The target was a four helix bundle protein from a Gemmatimonadaceae bacterium.

Target sequence: MQDYRQLRVHANAHALAVAVRAATRRFPRNGYASLKGQMTTAAESISFNIVEGCGADSQKEFARFLLIGIRSANELENQLKLAKDYGLLTTLDWESLTESTVDVRRMLYGLRTKVRETFSSGTASTQKRTTQKRSTQTAKSNSVDRPAL

Starting minibinder sequence: MTEEEIIEELYEFAPRLSRRSHRDLRSGRKNPETERAYRLFQRTVDLLEKGNLDEARRAFFELERMMQ

All structures and binding outcomes described here were computed, and none was measured in an experiment.

## Mutant 1: position 25

Aspartate in place of Leu25, in the binder's first helix, was predicted to impair binding severely. The leucine had packed against target Arg21, and the mutant could not be docked with confidence. Although aspartate can pair with arginine, nonpolar contact with the arginine's long side chain probably mattered more here. The starting design remained the reference, the best so far.

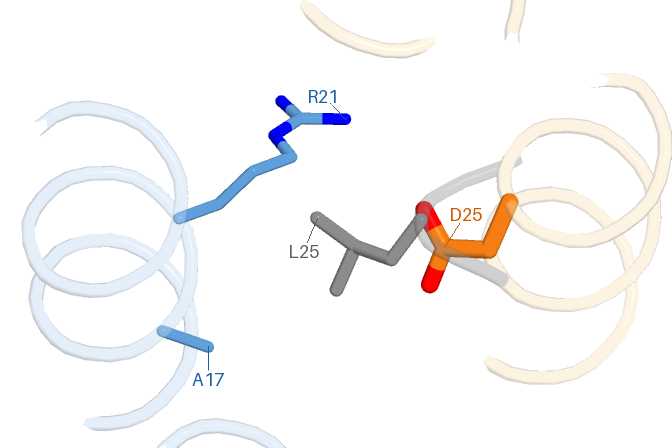
Aspartate in place of Leu25, laid onto the earlier pose near target Ala17 and Arg21, with the old side chain gray, the new one orange and target residues blue. Throughout, dashed lines are the polar contacts of just the one model drawn; a bond that most other predictions lack is treated as absent in the text.

## Mutant 2: positions 3 and 10

With alanine in place of Glu3 and phenylalanine in place of Leu10, both in the first helix, the predicted effect was negative. Glu3 had hydrogen-bonded to target Tyr4, which an alanine side chain cannot do, and Leu10 had rested against target Leu7. No reliable pose emerged to show which change mattered, and both were dropped.

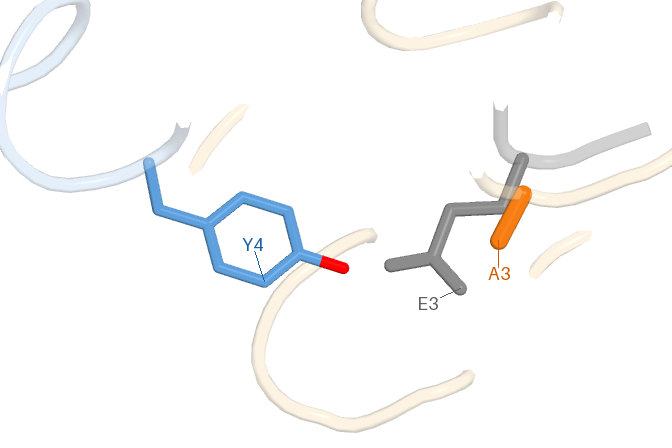
Alanine in place of Glu3, overlaid on the earlier pose beside target Tyr4.

## Mutant 3: position 48

Methionine in place of Leu48, in the second helix, was predicted to be harmless but no improvement. It packed on target Tyr4 as leucine had, though the backbone hydrogen bond to that residue disappeared, as did binder His22's contact with target Glu44. Either hydrophobic side chain seemed adequate, and the reference kept leucine.

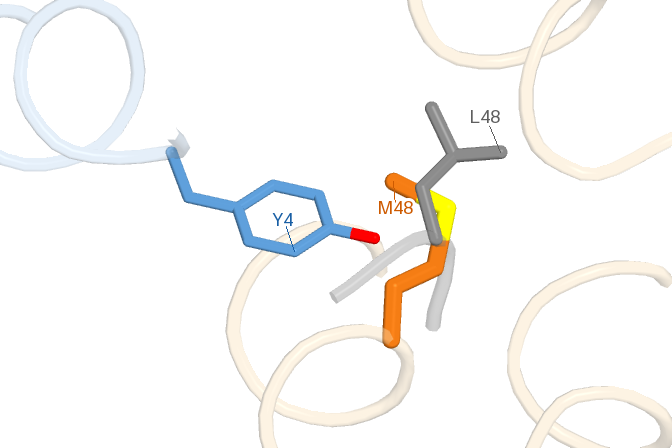
Methionine in place of Leu48, next to target Tyr4.

## Mutant 4: position 30

Glutamine in place of Lys30, in the loop between the binder's helices, left predicted binding about the same. It removed a positive charge near target Arg25 and only grazed target Arg21, while binder Val45 gained contact with target Tyr4. The repulsion had apparently cost little, and the substitution was not kept.

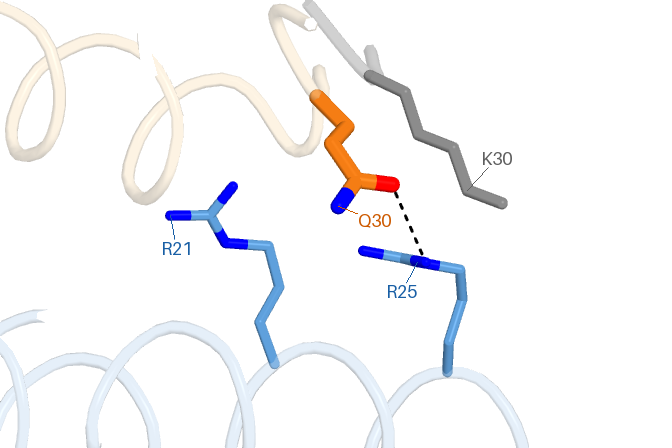
Glutamine in place of Lys30, with target Arg21 and Arg25.

## Mutant 5: positions 7, 11 and 39

Valine in place of Ile7, glutamine in place of Tyr11 and alanine in place of Arg39 were together predicted to improve binding. In the first helix, Val7 still met target Tyr4 but no longer Asp3. Tyr11 had packed on target Asp3, Gln6, Leu7 and Cys54 and hydrogen-bonded to Gln6 and the Asp3 backbone, whereas Gln11 merely brushed Leu7. Position 39, in the second helix, had no lasting target contact before or after.

These shrinking contacts did not explain the gain, and no single substitution could be credited. The mutant became the reference.

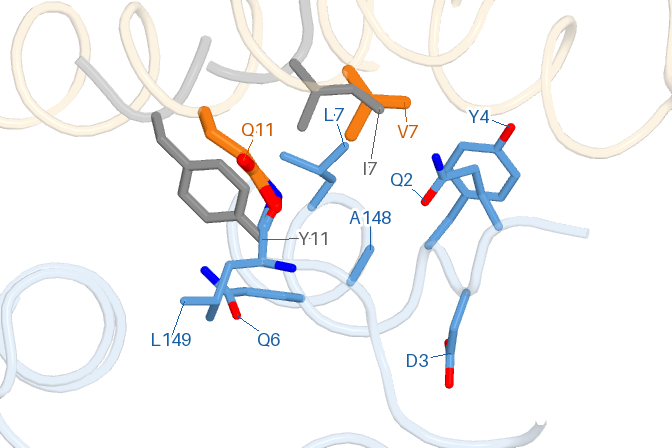
Glutamine in place of Tyr11 and valine in place of Ile7, with target residues including Asp3, Tyr4, Gln6 and Leu7.

## Mutant 6: positions 10 and 45

Serine in place of Leu10, combined with alanine in place of Val45, was predicted to diminish binding sharply. The original residues, one from each binder helix, had both packed on target Leu7, and the mutant had no dependable pose. Shortening both probably stripped that leucine of hydrophobic cover. Neither was retained.

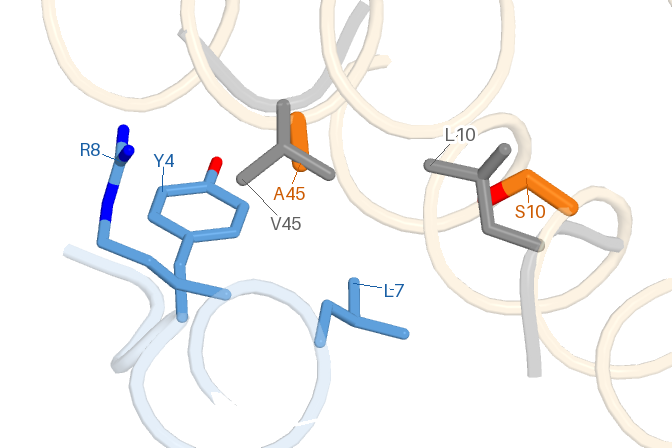
Alanine in place of Val45 and serine in place of Leu10, laid onto the earlier pose near target Tyr4, Leu7 and Arg8.

## Mutant 7: positions 22 and 25

Leucine in place of His22 and isoleucine in place of Leu25, late in the first helix, were predicted to boost binding. His22 had hydrogen-bonded to target Ser47 and touched Phe48; Leu22 packed on both and on Glu44. Ile25 preserved the packing and backbone hydrogen bond with target Arg21 and also reached Val18 and Glu44.

Elsewhere, binder Val7, Gln11 and Pro15 gained packing on target Gln2, Leu7 and His10 respectively, while binder Tyr38 and Phe41 lost touch with His10. Broader nonpolar contact plausibly outweighed the lost hydrogen bonds. The pair entered the reference together.

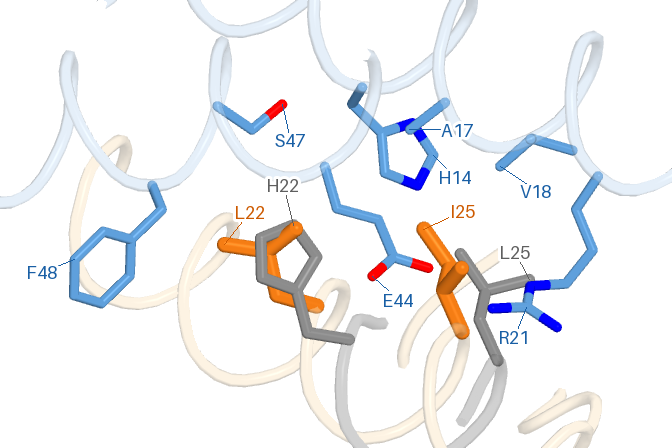
Isoleucine in place of Leu25 and leucine in place of His22, among target Val18, Arg21, Glu44, Ser47 and Phe48.

## Mutant 8: position 45

Isoleucine in place of Val45, in the second helix, was predicted to be very harmful. Valine had nestled against target Tyr4, Leu7 and Arg8, and the mutant yielded no trustworthy pose. The contacts did not explain why one extra carbon cost so much in this design. The reference was unchanged.

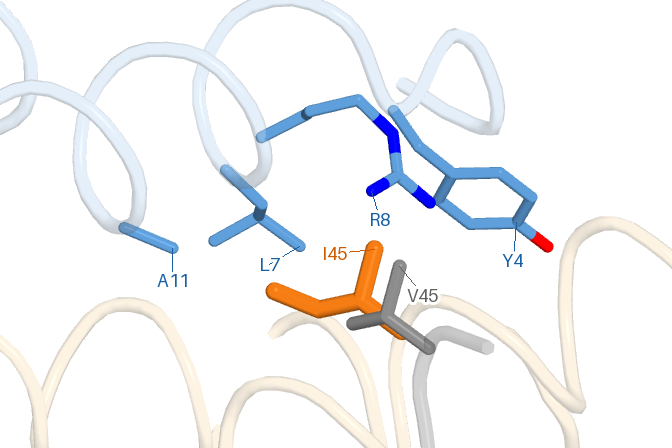
Isoleucine in place of Val45, with target Tyr4, Leu7, Arg8 and Ala11.

## Mutant 9: position 38

The predicted effect of glutamate in place of Tyr38, in the second helix, was negative. The ring had covered target Ala11 and His14, but glutamate reached only His14. Binder Pro15 and Ser18 also lost their contacts with target His10, and binder Ser21 its hydrogen bond to His14. A narrow, charged side chain seemed a poor replacement for an aromatic face, and tyrosine stayed.

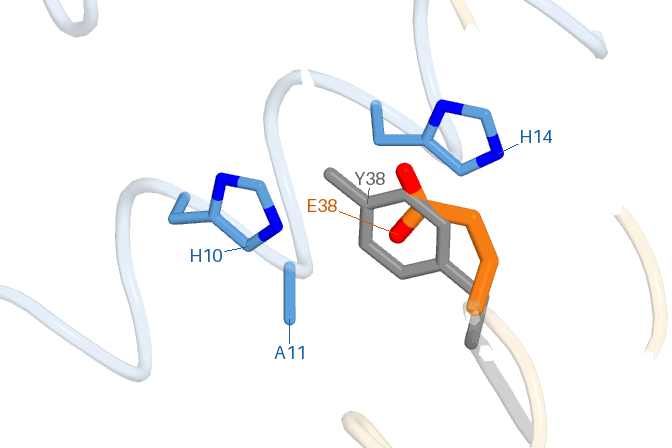
Glutamate in place of Tyr38, facing target His10, Ala11 and His14.

## Mutant 10: position 3

Aspartate in place of Glu3 was predicted to impair binding. It kept the charge and the hydrogen bond to target Tyr4 but no longer packed on target Gln2. This suggested that glutamate's extra length was useful, and the reference retained it.

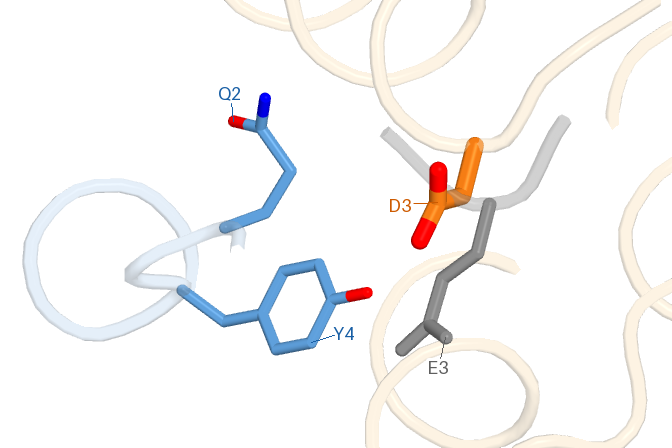
Aspartate in place of Glu3, beside target Gln2 and Tyr4.

## Mutant 11: positions 3, 22 and 45

This mutant carried tryptophan in place of Glu3, alanine in place of Leu22 and alanine in place of Val45, and the predicted effect was strongly negative. Its placement on the target was uncertain. The substitutions disturbed Glu3's hydrogen bond partner role at target Tyr4, Leu22's packing on target Glu44, Ser47 and Phe48, and Val45's on target Tyr4, Leu7 and Arg8. Any of them could have contributed, and none was carried forward.

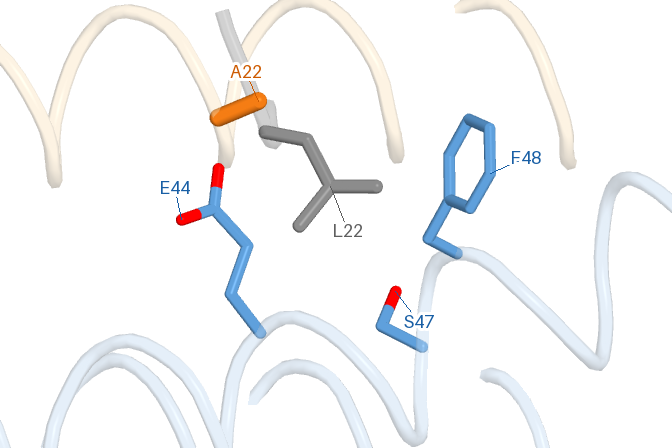
Alanine in place of Leu22, with target Glu44, Ser47 and Phe48.

## Mutant 12: position 21

Alanine in place of Ser21, in the first helix, was predicted to be helpful. Serine had hydrogen-bonded to target His14, whereas alanine packed against it. Alanine favors helices and has no hydroxyl to pull out of water, either of which might have repaid the lost bond. This mutant became the reference.

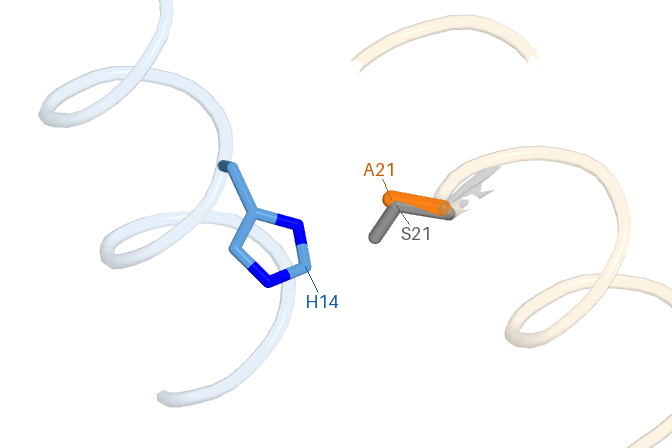
Alanine in place of Ser21, next to target His14.

## Mutant 13: position 29

With glutamine in place of Arg29, the predicted effect was neutral. Neither side chain at this binder loop position made persistent contact with the target, which probably explained the indifference. Arginine was kept.

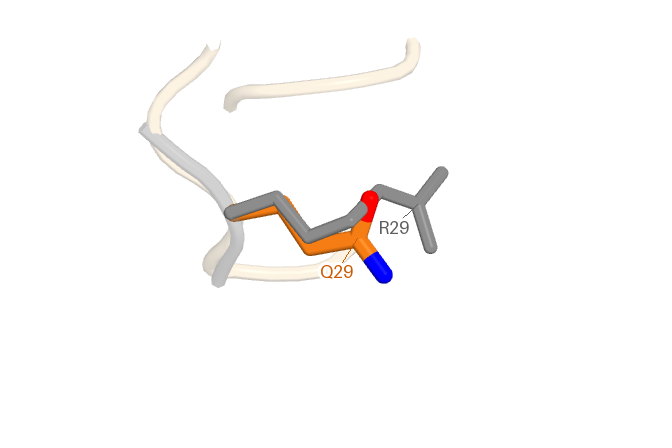
Glutamine in place of Arg29, with no target residue near enough to be drawn.

## Mutant 14: position 38

Tryptophan in place of Tyr38 was predicted to improve binding. Tyrosine had lain against target Ala11 and His14, and the larger indole ring extended this packing to His10. A wider flat surface apparently suited the patch, where a small alanine lay between histidine rings. Trp38 joined the reference.

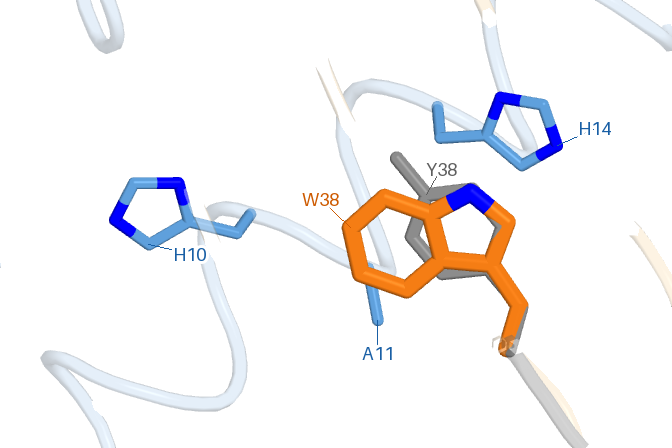
Tryptophan in place of Tyr38, with the old binder laid onto the new pose against target His10, Ala11 and His14.

## Mutant 15: positions 3 and 25

Arginine in place of Glu3, together with serine in place of Ile25, was predicted to diminish binding greatly. Glu3 had engaged target Gln2 and Tyr4, Ile25 had packed on target Arg21 and Glu44, and no convincing pose survived their replacement. The charge reversal and the loss of hydrophobic bulk were both plausible causes, in line with mutants 10 and 1. Both were discarded.

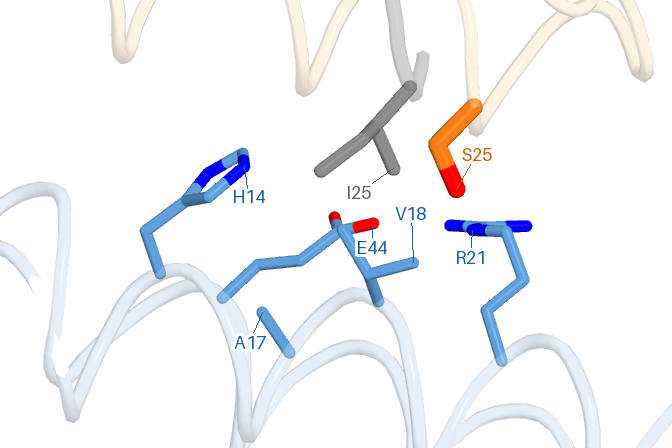
Serine in place of Ile25, with target residues including Val18, Arg21 and Glu44.

## Mutant 16: positions 26 and 38

Lysine in place of Arg26 and serine in place of Trp38 were predicted to be highly harmful in combination. Arg26, in the first helix, had formed a salt bridge with target Glu44, which lysine scarcely reached. Ser38 packed on and hydrogen-bonded to target His14 but left His10 and Ala11 behind.

Binder Ile25 gained contact with target Ala17, but binder Glu35 lost its hydrogen bond to target His14 and binder Val45 its packing on target Tyr4. Losing the ring and the salt bridge may both have hurt. The reference stood.

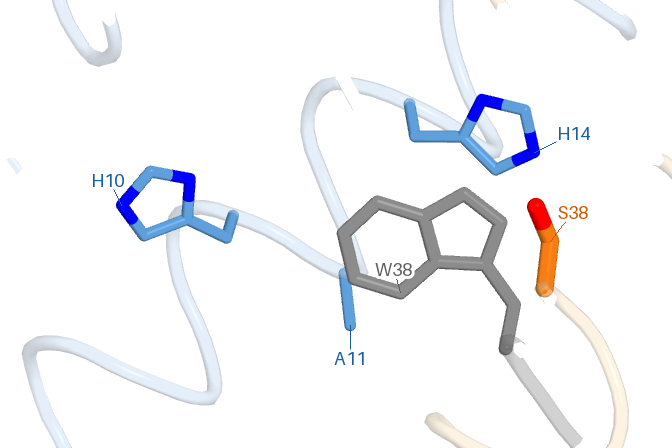
Serine in place of Trp38, facing target His10, Ala11 and His14.

## Mutant 17: positions 42 and 45

Valine in place of Gln42 and isoleucine in place of Val45, about a turn apart in the second helix, had a positive predicted effect. Val42 only skimmed target Ala11, where glutamine had packed. Ile45 kept valine's contacts with target Tyr4, Leu7 and Arg8, and binder Ile25 picked up target Val18. The mutant became the reference.

Isoleucine at 45 had fared very poorly in mutant 8, so its effect evidently depended on context. The shorter Val42 might have made room, but the binder had also acquired Ala21 and Trp38 since then, and the contacts did not settle the cause.

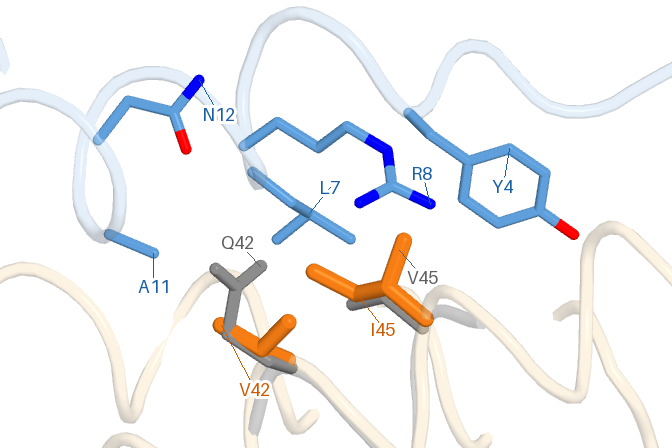
Isoleucine in place of Val45 and valine in place of Gln42, near target Tyr4, Leu7, Arg8, Ala11 and Asn12.

## Mutant 18: positions 10 and 14

Glutamate in place of Leu10 and threonine in place of Ala14, both in the first helix, were predicted to impair binding heavily. Leu10 had packed on target Leu7 and Ala14 on target His10, and the mutant could not be placed reliably. A charge against the leucine or a branched side chain crowding the histidine could each have been responsible. Neither was adopted.

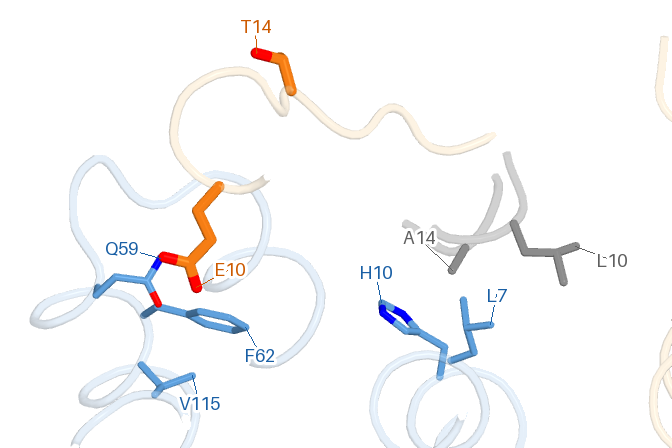
Threonine in place of Ala14 and glutamate in place of Leu10, overlaid on the earlier pose with target residues including Leu7 and His10.

## The final design

Mutant 17 was the best overall, with a confidently modelled interface and much better predicted binding than the start. It carried Val7, Gln11, Ala21, Leu22, Ile25, Trp38, Ala39, Val42 and Ile45.

Final sequence: MTEEEIVEELQEFAPRLSRRALRDIRSGRKNPETERAWALFVRTIDLLEKGNLDEARRAFFELERMMQ

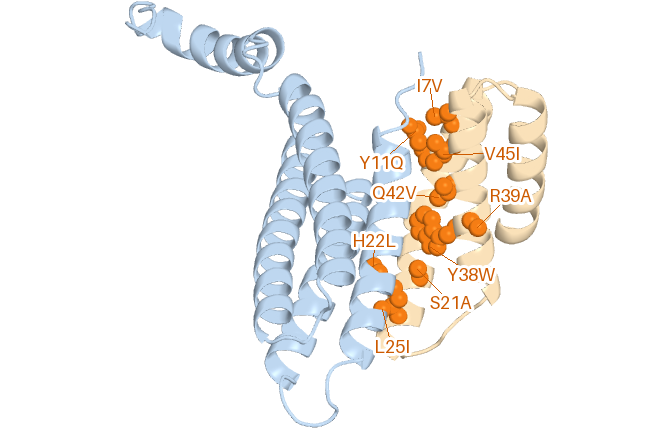
The whole final complex, with the target pale blue, the binder pale orange and side chains that differ from the start as orange spheres.

## What the target wanted

Around target Tyr4, Leu7 and Arg8, the predictions favored hydrophobic packing from binder Leu10, Phe41, Ile45 and Leu48, with methionine tolerated at 48. Glutamate was preferred at binder position 3, where it reached both Gln2 and Tyr4 of the target. Binder Asp46 and Glu49 formed salt bridges with target Arg8, although neither was varied.

At target His10, Ala11 and His14, the predictions favored a broad aromatic ring at binder position 38 and alanine over serine at 21. Around target Val18, Arg21, Glu44, Ser47 and Phe48, they favored the aliphatic pair of binder Leu22 and Ile25, with binder Arg26 bridging to Glu44. Glutamine at binder loop position 29 or 30 made little difference.

The clearest things to avoid were acidic side chains at binder positions 25 and 38, a shortened acid at 3, and isoleucine at 45 without the substitutions that accompanied it in the final design. Every mutant that replaced Leu10, or put alanine at 45, was also predicted to bind worse, though each carried other changes too.